Designing a nanobody against the toxin RelE

The target is the addiction module toxin RelE from Methanosarcina.

Target sequence: MTDAYDLIFSDAFISSVKRIQKKDKKLYDSIKHKASEIVNNPYRYKNLRYDMSGLSRVHIGHFVLSFSIDEDTKTVTFEDFEHHDNAY

Starting nanobody, numbered sequentially along the chain: QVQLVESGGGLVQAGGSLRLSCAASGFTYPIISMAWYRQAPGKEREWVAAIRTSDGTTRYADSVKGRFTISRDNAKNTVYLQMNSLKPEDTAVYYCNVIGLSPGGEVDFYWGQGTQVTVSA

Co-folded model of the target and the binder:
């Protein structure tokens, strides 16, 4: 049993990942691997670049996963998953 | 192998109540999160409620606070959503979501098939 954070998905994340699950198993597996790292330590991927949105960001291949952390409830929310060119 | 089966949906008049269930089977490792989402016609799937398995902490979307209650039965790997004071805008397909953490530390996401809730005026 773990002290892992709870994980919630936004509607934008769900829509993006549904297509990836069908088309690109390798990328989908990478998302799952990154998710495991995030829920066990969501501060591990500190963004050195300033982020005015309050979101943390991590790269998975050519994509960017954006997530938020609610420390009071120990909850991570995956907010968006977009190709790098569209995310910035 | 892993299966999630939602049940308890149906047609109910506004102000009524329904209780949804999601039975999770086939898990050989700990579940870390159980949640309910819903998708109304023409809209994207949205989060409704979640329960953290380690300590039972619950969270709710603002639109359902005070009306919906999430709970679970650890012995049966079953999560429930008690829906009271239902409104027509609660009409949606409700989906169970379960997040597992394997012994190797990998996260897996599981979704049920959904159960229809229709709230008539």
């Amino acid at each position: 049993m773990t002290d892992a954070y709870d994980l919630i998905f936004s509607d934008a994340f769900i829509s993006s990942v549904k297509r990836i699950q069908k088309k690109d198993k390798k990328l989908y597996d990478s998302i799952k691997h990154k998710a495991s790292e995030i829920v066990n330590n969501p501060y591990r991927y500190k963004n050195l670049r300033y982020d005015m949105s309050g979101l943390s960001r991590v790269h998975i291949g050519h994509f960017v996963l954006s997530f938020s952390i609610d420390e009071d409830t120990k909850t991570v929310t995956f907010e968006d998953f977009e190709h790098h060119d569209n995310a910035y | 192998q892993v299966q999630l089966v939602e049940s308890g949906g149906g047609l109910v008049q506004a102000g009524g109540s329904l209780r949804l269930s999601c039975a999770a089977s086939g898990f050989t490792y700990p579940i870390i999160s159980m949640a309910w989402y819903r998708q109304a016609p023409g809209k994207e799937r949205e989060w409704v409620a979640a329960i953290r398995t380690s300590d039972g902490t619950t969270r709710y979307a603002d639109s359902v606070k005070g009306r919906f209650t999430i709970s679970r039965d650890n012995a049966k790997n079953t999560v429930y959503l008690q829906m009271n004071s239902l409104k027509p805008e609660d009409t949606a397909v409700y989906y169970c979501n379960v997040i597992g953490l394997s012994p190797g530390g990998e996260v897996d996401f599981y979704w049920g098939q959904g159960t229809q809730v229709t709230v008539s005026a």

All structures and binding effects here are predictions from computer-generated interfaces, not measurements.

The first variant pairs Ile32Thr with Asp108Ala in the binder, and its predicted affinity drops sharply. In the parent sequence, Ile32 of CDR1 only grazes the target around Tyr5 and Val39, while Asp108 of CDR3 forms a salt bridge with the target's Lys32. The variant has no reliable docked structure, so the contacts cannot tell us which mutation is responsible.

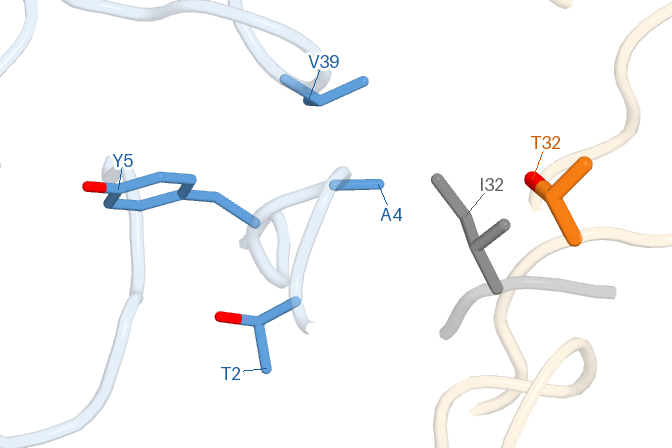
Ile32Thr near the target's Thr2, Ala4, Tyr5 and Val39, with the old side chain in gray, the new one in orange and target residues in blue. Each close-up shows one of several predicted models, with close polar atoms joined by dashes; the text follows the consensus of the predictions, so the two can differ.

Ser33Lys with Gly105Thr renders the binder far less potent in the prediction. Ser33 in CDR1 had hydrogen-bonded to the target's Asp6, and the backbone of Gly105 in CDR3 to its Ser36. Lysine looks like a natural partner for aspartate, yet no convincing complex emerges. One possibility is that branched threonine restricts a loop that needs glycine's flexibility.

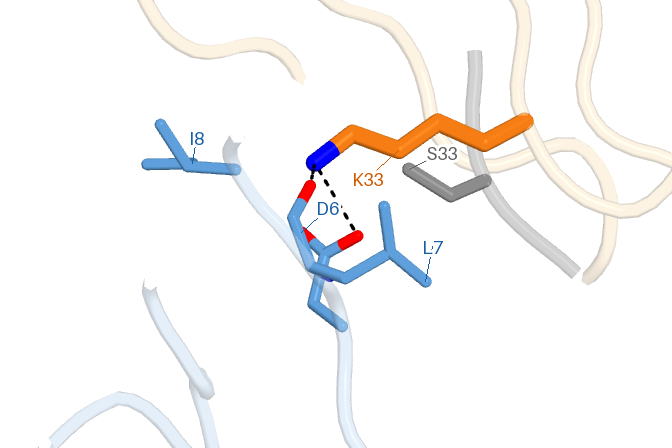
Ser33Lys beside the target's Asp6, Leu7 and Ile8.

By the model's reckoning, the Arg52Tyr and Gly105Gln variant is a much weaker binder than the parent sequence. Arg52 in CDR2 had hydrogen-bonded to the backbone of the target's Ala4 and rested against Asp6 and Lys74. Again the placement is uncertain. Losing a positive charge near an aspartate could be costly, as could replacing the glycine.

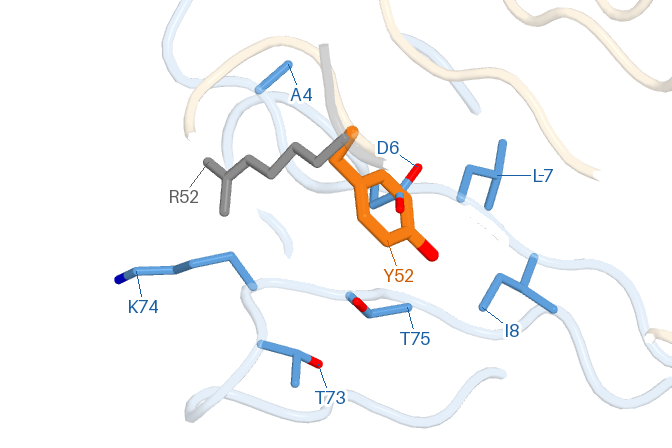
Arg52Tyr laid onto the parent's pose, near the target's Ala4, Asp6 and Lys74.

For Glu106Asn with Phe109Trp, both in CDR3, the computed verdict is improved binding. Glu106 lay against the target's His33, which asparagine only brushes. Phe109 touched the target's Phe9, Lys32 and Ala35, and tryptophan trades Ala35 for Phe13. The larger ring may fill this aromatic patch better, though the gain belongs to the pair, which also adds a backbone hydrogen bond from Gly105 to the target's His33. Both mutations enter the parent sequence.

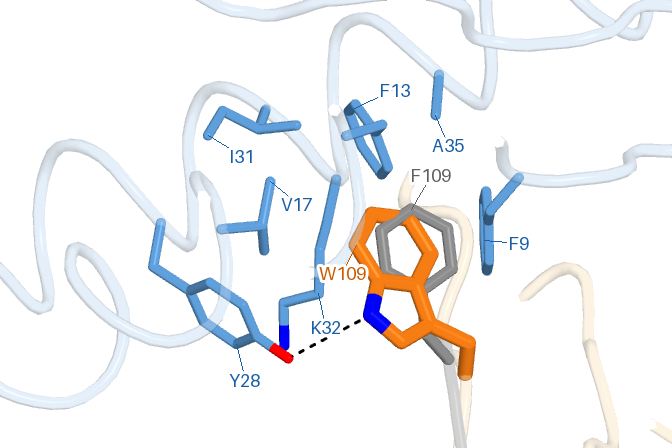
Phe109Trp among the target's Phe9, Phe13, Lys32 and Ala35.

Arg52Lys with Arg59Glu brings a large loss of predicted affinity. In CDR2, Arg52 had leaned on the target's Asp6 and Lys74, while Arg59 formed a salt bridge with its Asp70 and a hydrogen bond with Thr73. The variant cannot be placed with confidence, but putting a negative charge near these acidic residues is a plausible cause.

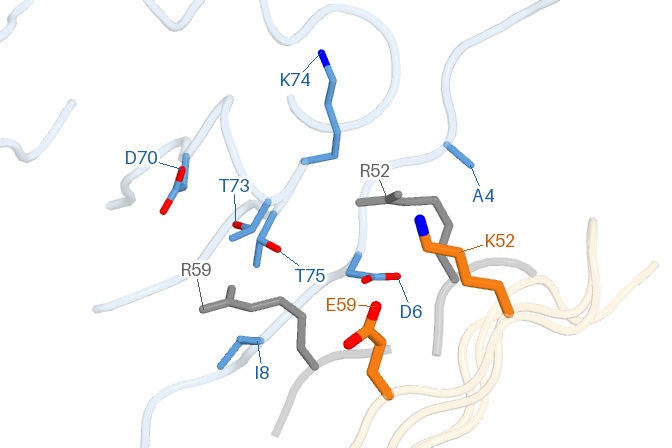
Arg52Lys and Arg59Glu near the target's Asp6, Asp70, Thr73 and Lys74.

Pro30Glu with Asp108Glu leaves the binder's modelled potency about where it was. Position 30 in CDR1 goes from no stable contact to touching the target's Thr2. Glu108 keeps the salt bridge to the target's Lys32, so either acid seems able to reach. The parent sequence stays.

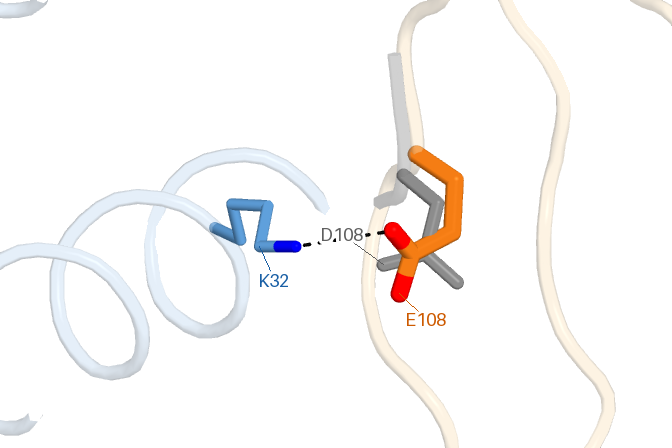
Asp108Glu beside the target's Lys32.

The model rates Ser54Ile with Asp108Val about as good a binder as the parent sequence. Position 54 in CDR2 makes no lasting contact either way. Valine gives up the salt bridge to the target's Lys32, while small contacts come and go elsewhere. That bridge therefore looks dispensable, perhaps because water competes well for exposed charges. Neither mutation is kept.

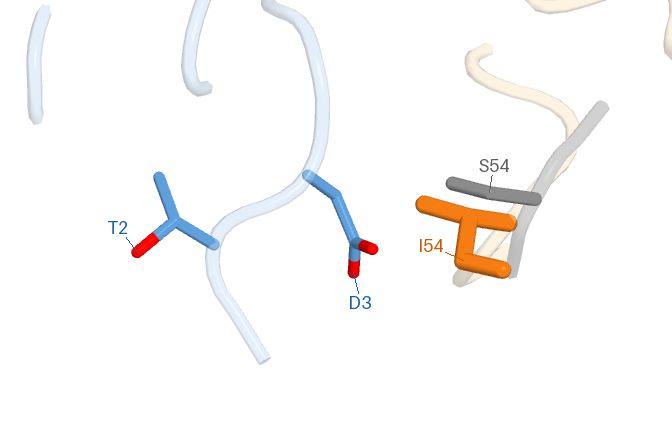
Ser54Ile near the target's Thr2 and Asp3.

The predicted verdict on Ile32Val with Asn106Arg is better binding. The binder's position 32 remains marginal, just skimming the target's Asp6. Where Asn106 hardly engaged the target helix, arginine forms a salt bridge with Asp29 and lies along Lys32 and His33. The backbone of the binder's Gly104 also gains a hydrogen bond to His33. Arginine's reach and charge are the likelier explanation, although it is not tested alone. Both mutations are carried forward.

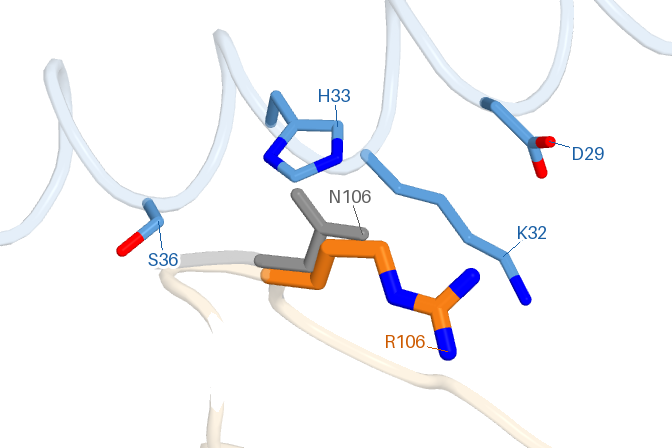
Asn106Arg beside the target's Asp29, Lys32, His33 and Ser36.

Combining Arg52Tyr with Arg106Gly causes a steep fall in predicted affinity. In this parent, Arg52 forms a salt bridge with the target's Asp6 and hydrogen-bonds to the backbone of Thr73 and Lys74, while Arg106 pairs with its Asp29. No dependable complex results, possibly because two separate charge pairs disappear at once.

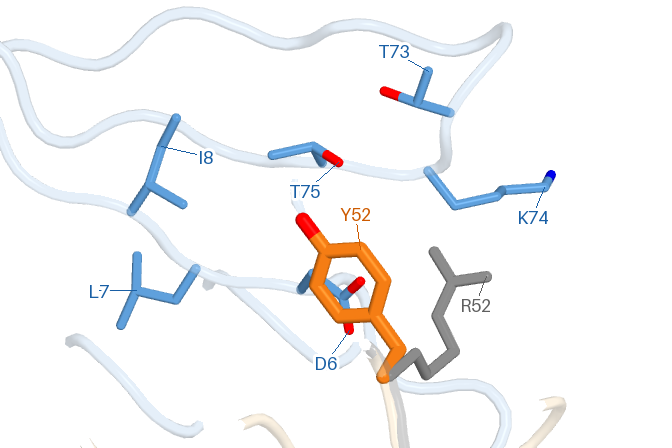
Arg52Tyr laid onto the parent's pose, near the target's Asp6, Thr73 and Lys74.

Arg52Ser with Gly105His makes the binder less potent in the model. Serine still hydrogen-bonds to the target's Asp6, but loses the salt bridge and the bonds to Thr73 and Lys74. His105 preserves glycine's backbone bond to the target's His33, although the binder's Trp109 slips away from Phe13. A short polar side chain may be only a partial substitute for arginine, and the CDR3 change may contribute too.

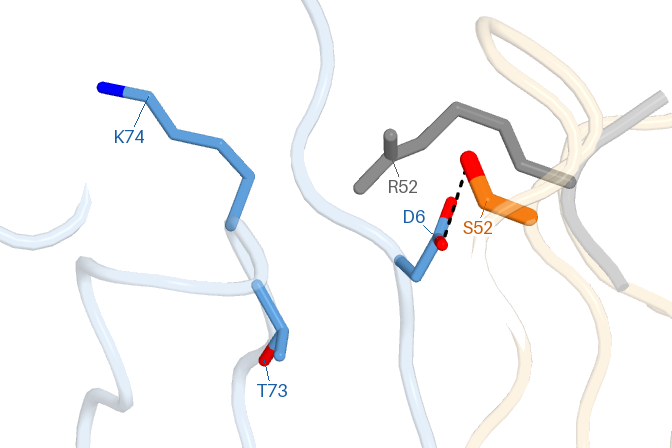
Arg52Ser near the target's Asp6, Thr73 and Lys74.

By the model's estimate, Gly105Asp with Arg106Gly binds more weakly than the parent sequence. Position 106 loses its salt bridge to the target's Asp29 and its close fit against Lys32 and His33. The backbone bonds from the binder's positions 104 and 105 to His33 vanish too, suggesting that the loop has loosened its hold on the helix.

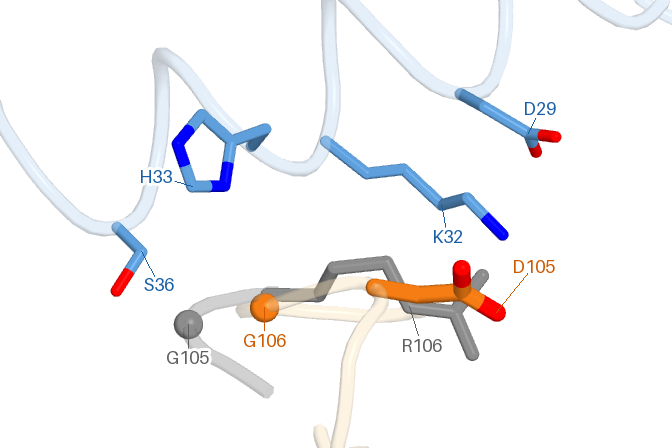
Gly105Asp and Arg106Gly near the target's Asp29, Lys32, His33 and Ser36.

For Ser33Leu with Arg59Lys, the computed verdict is stronger binding. Ser33 by now makes only glancing contact, whereas leucine settles against the target's Asp6. Lys59 retains the salt bridge that Arg59 makes with Asp6 in this parent, and hydrogen-bonds to the target's Thr73 backbone instead of Thr75. Closer packing around a preserved charge pair may explain the gain. Both mutations join the parent sequence.

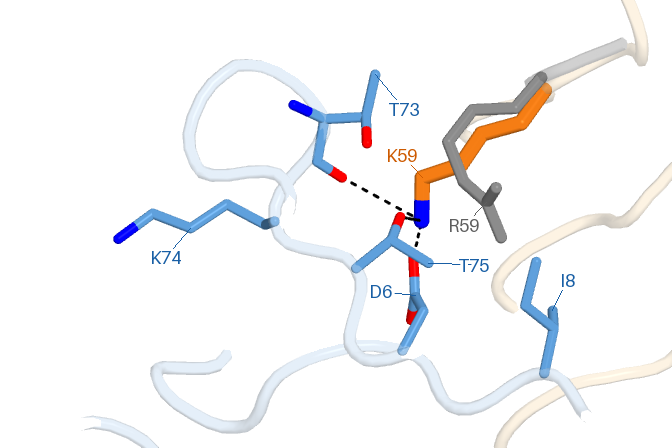
Arg59Lys near the target's Asp6, Thr73 and Thr75.

Leu101Ser with Val107Leu, both in CDR3, gives roughly equal predicted affinity. Position 101 has no consistent contact before or after. Leu107 keeps valine's backbone hydrogen bond with the target's Lys32 and its contacts with Ala35 and Ser36, and extends to Val39. The extra contact brings no evident benefit, and the parent sequence stands.

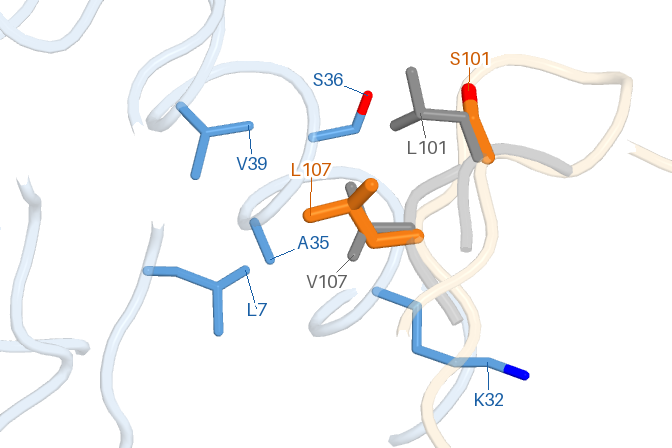
Leu101Ser and Val107Leu, with the target's Lys32, Ala35, Ser36 and Val39.

Gly104Ala with Val107Leu renders the binder less potent by prediction. Alanine loses glycine's backbone bond to the target's His33. Leu107 touches the target's Ser36 and Val39, but no longer bonds to Lys32 or contacts Ala35. Since leucine was just tolerated, suspicion falls on alanine, whose methyl group may disfavor the loop's shape.

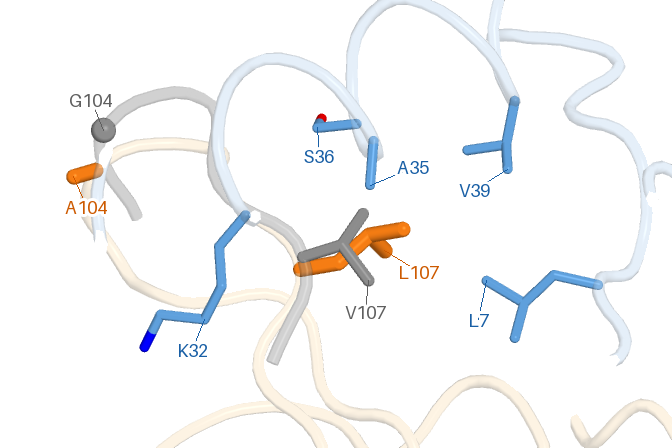
Gly104Ala and Val107Leu, with the target's Lys32, Ala35, Ser36 and Val39.

The model judges Pro30Ser with Val107Leu on a par with the parent sequence, which is retained. Neither proline nor serine holds a contact at position 30. With Gly104 present, Leu107 again keeps the backbone bond to the target's Lys32 and reaches Val39, strengthening the case against Gly104Ala.

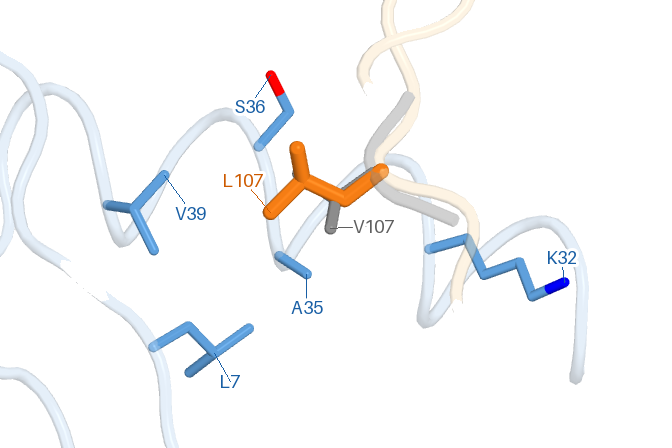
Val107Leu beside the target's Lys32, Ala35, Ser36 and Val39.

The predicted verdict on Asp55Thr with Arg106Glu is reduced binding. Position 55 in CDR2 has no regular partner in either form. Arg106 in this parent lies against the target's Lys32 and His33, while glutamate engages only His33, adding a hydrogen bond. The binder's Gly104 and Val107 lose their backbone bonds to His33 and Lys32, respectively. A negative charge near the target's Asp29 may be shifting the loop.

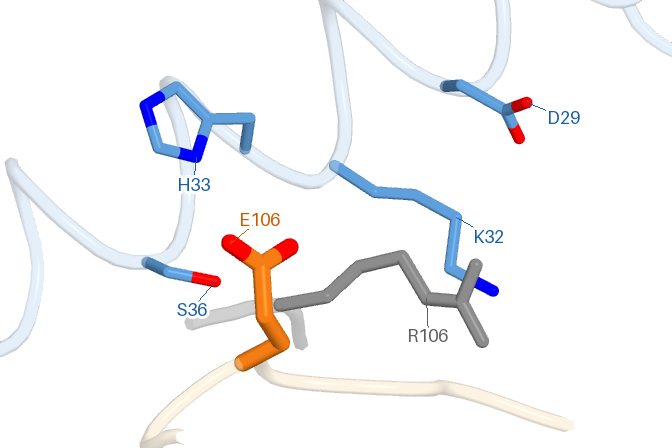
Arg106Glu near the target's Asp29, Lys32 and His33.

Ile99Tyr with Val107Tyr produces a large loss of predicted affinity. Position 99 in CDR3 switches from the target's Phe9 to Leu7. Tyr107 scarcely meets the helix, giving up valine's backbone bond to the target's Lys32 and its fit against Ala35 and Ser36. The Gly104 bond to the target's His33 goes too. One or both rings are probably too bulky.

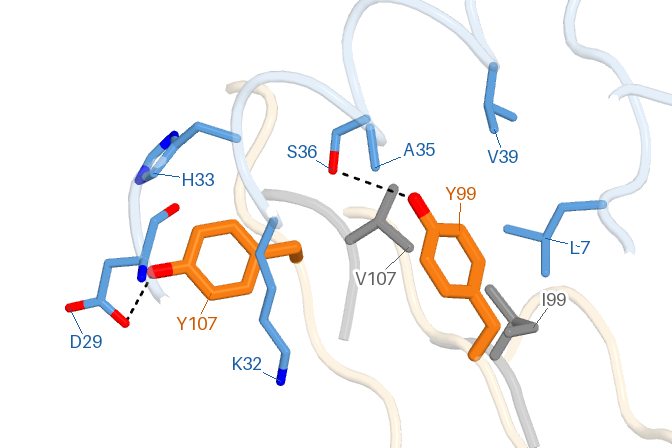
Ile99Tyr and Val107Tyr, with the target's Leu7, Lys32, His33, Ala35 and Ser36.

The best design overall carries Ile32Val, Ser33Leu, Arg59Lys, Glu106Arg (by way of asparagine) and Phe109Trp. It is predicted to bind far better than the start, with a confidently modelled interface.

Final sequence: QVQLVESGGGLVQAGGSLRLSCAASGFTYPIVLMAWYRQAPGKEREWVAAIRTSDGTTKYADSVKGRFTISRDNAKNTVYLQMNSLKPEDTAVYYCNVIGLSPGGRVDWYWGQGTQVTVSA

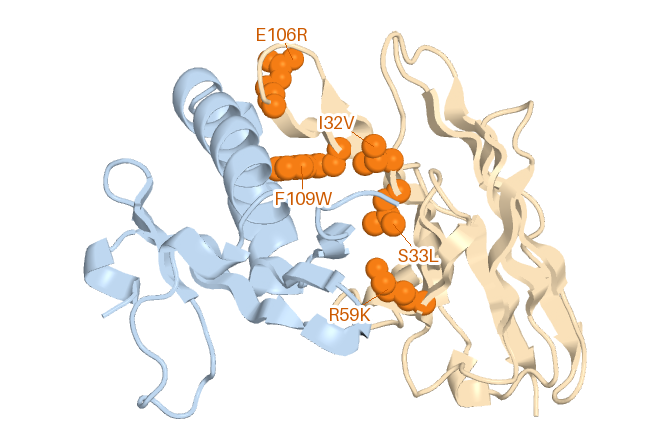
The final complex, with the target in pale blue, the binder in pale orange and side chains that differ from the start as orange spheres.

Against RelE, the predictions favor hydrophobic cover for the target's Ile8, Phe9, Phe13 and Ile14. The binder supplies it through Ile99 and Trp109 in CDR3 and the framework's Tyr37, Trp47 and Trp111, which were never varied. Around the target's Asp6, they favor positive side chains at binder positions 52 and 59, with leucine packing alongside at 33. Along the target helix from Asp29 to Ser36, they favor glycines at binder positions 104 and 105, arginine at 106 and valine or leucine at 107, with the loop backbone hydrogen-bonding to the helix.

The binder's positions 30, 54 and 101 look permissive, and its salt bridge at 108 seems optional. The changes to avoid are replacing Arg52 or either glycine, putting an acid at 59 or 106, and placing tyrosines at 99 and 107. Because every variant carries two mutations, these preferences are inferences from pairs, and they await an experiment.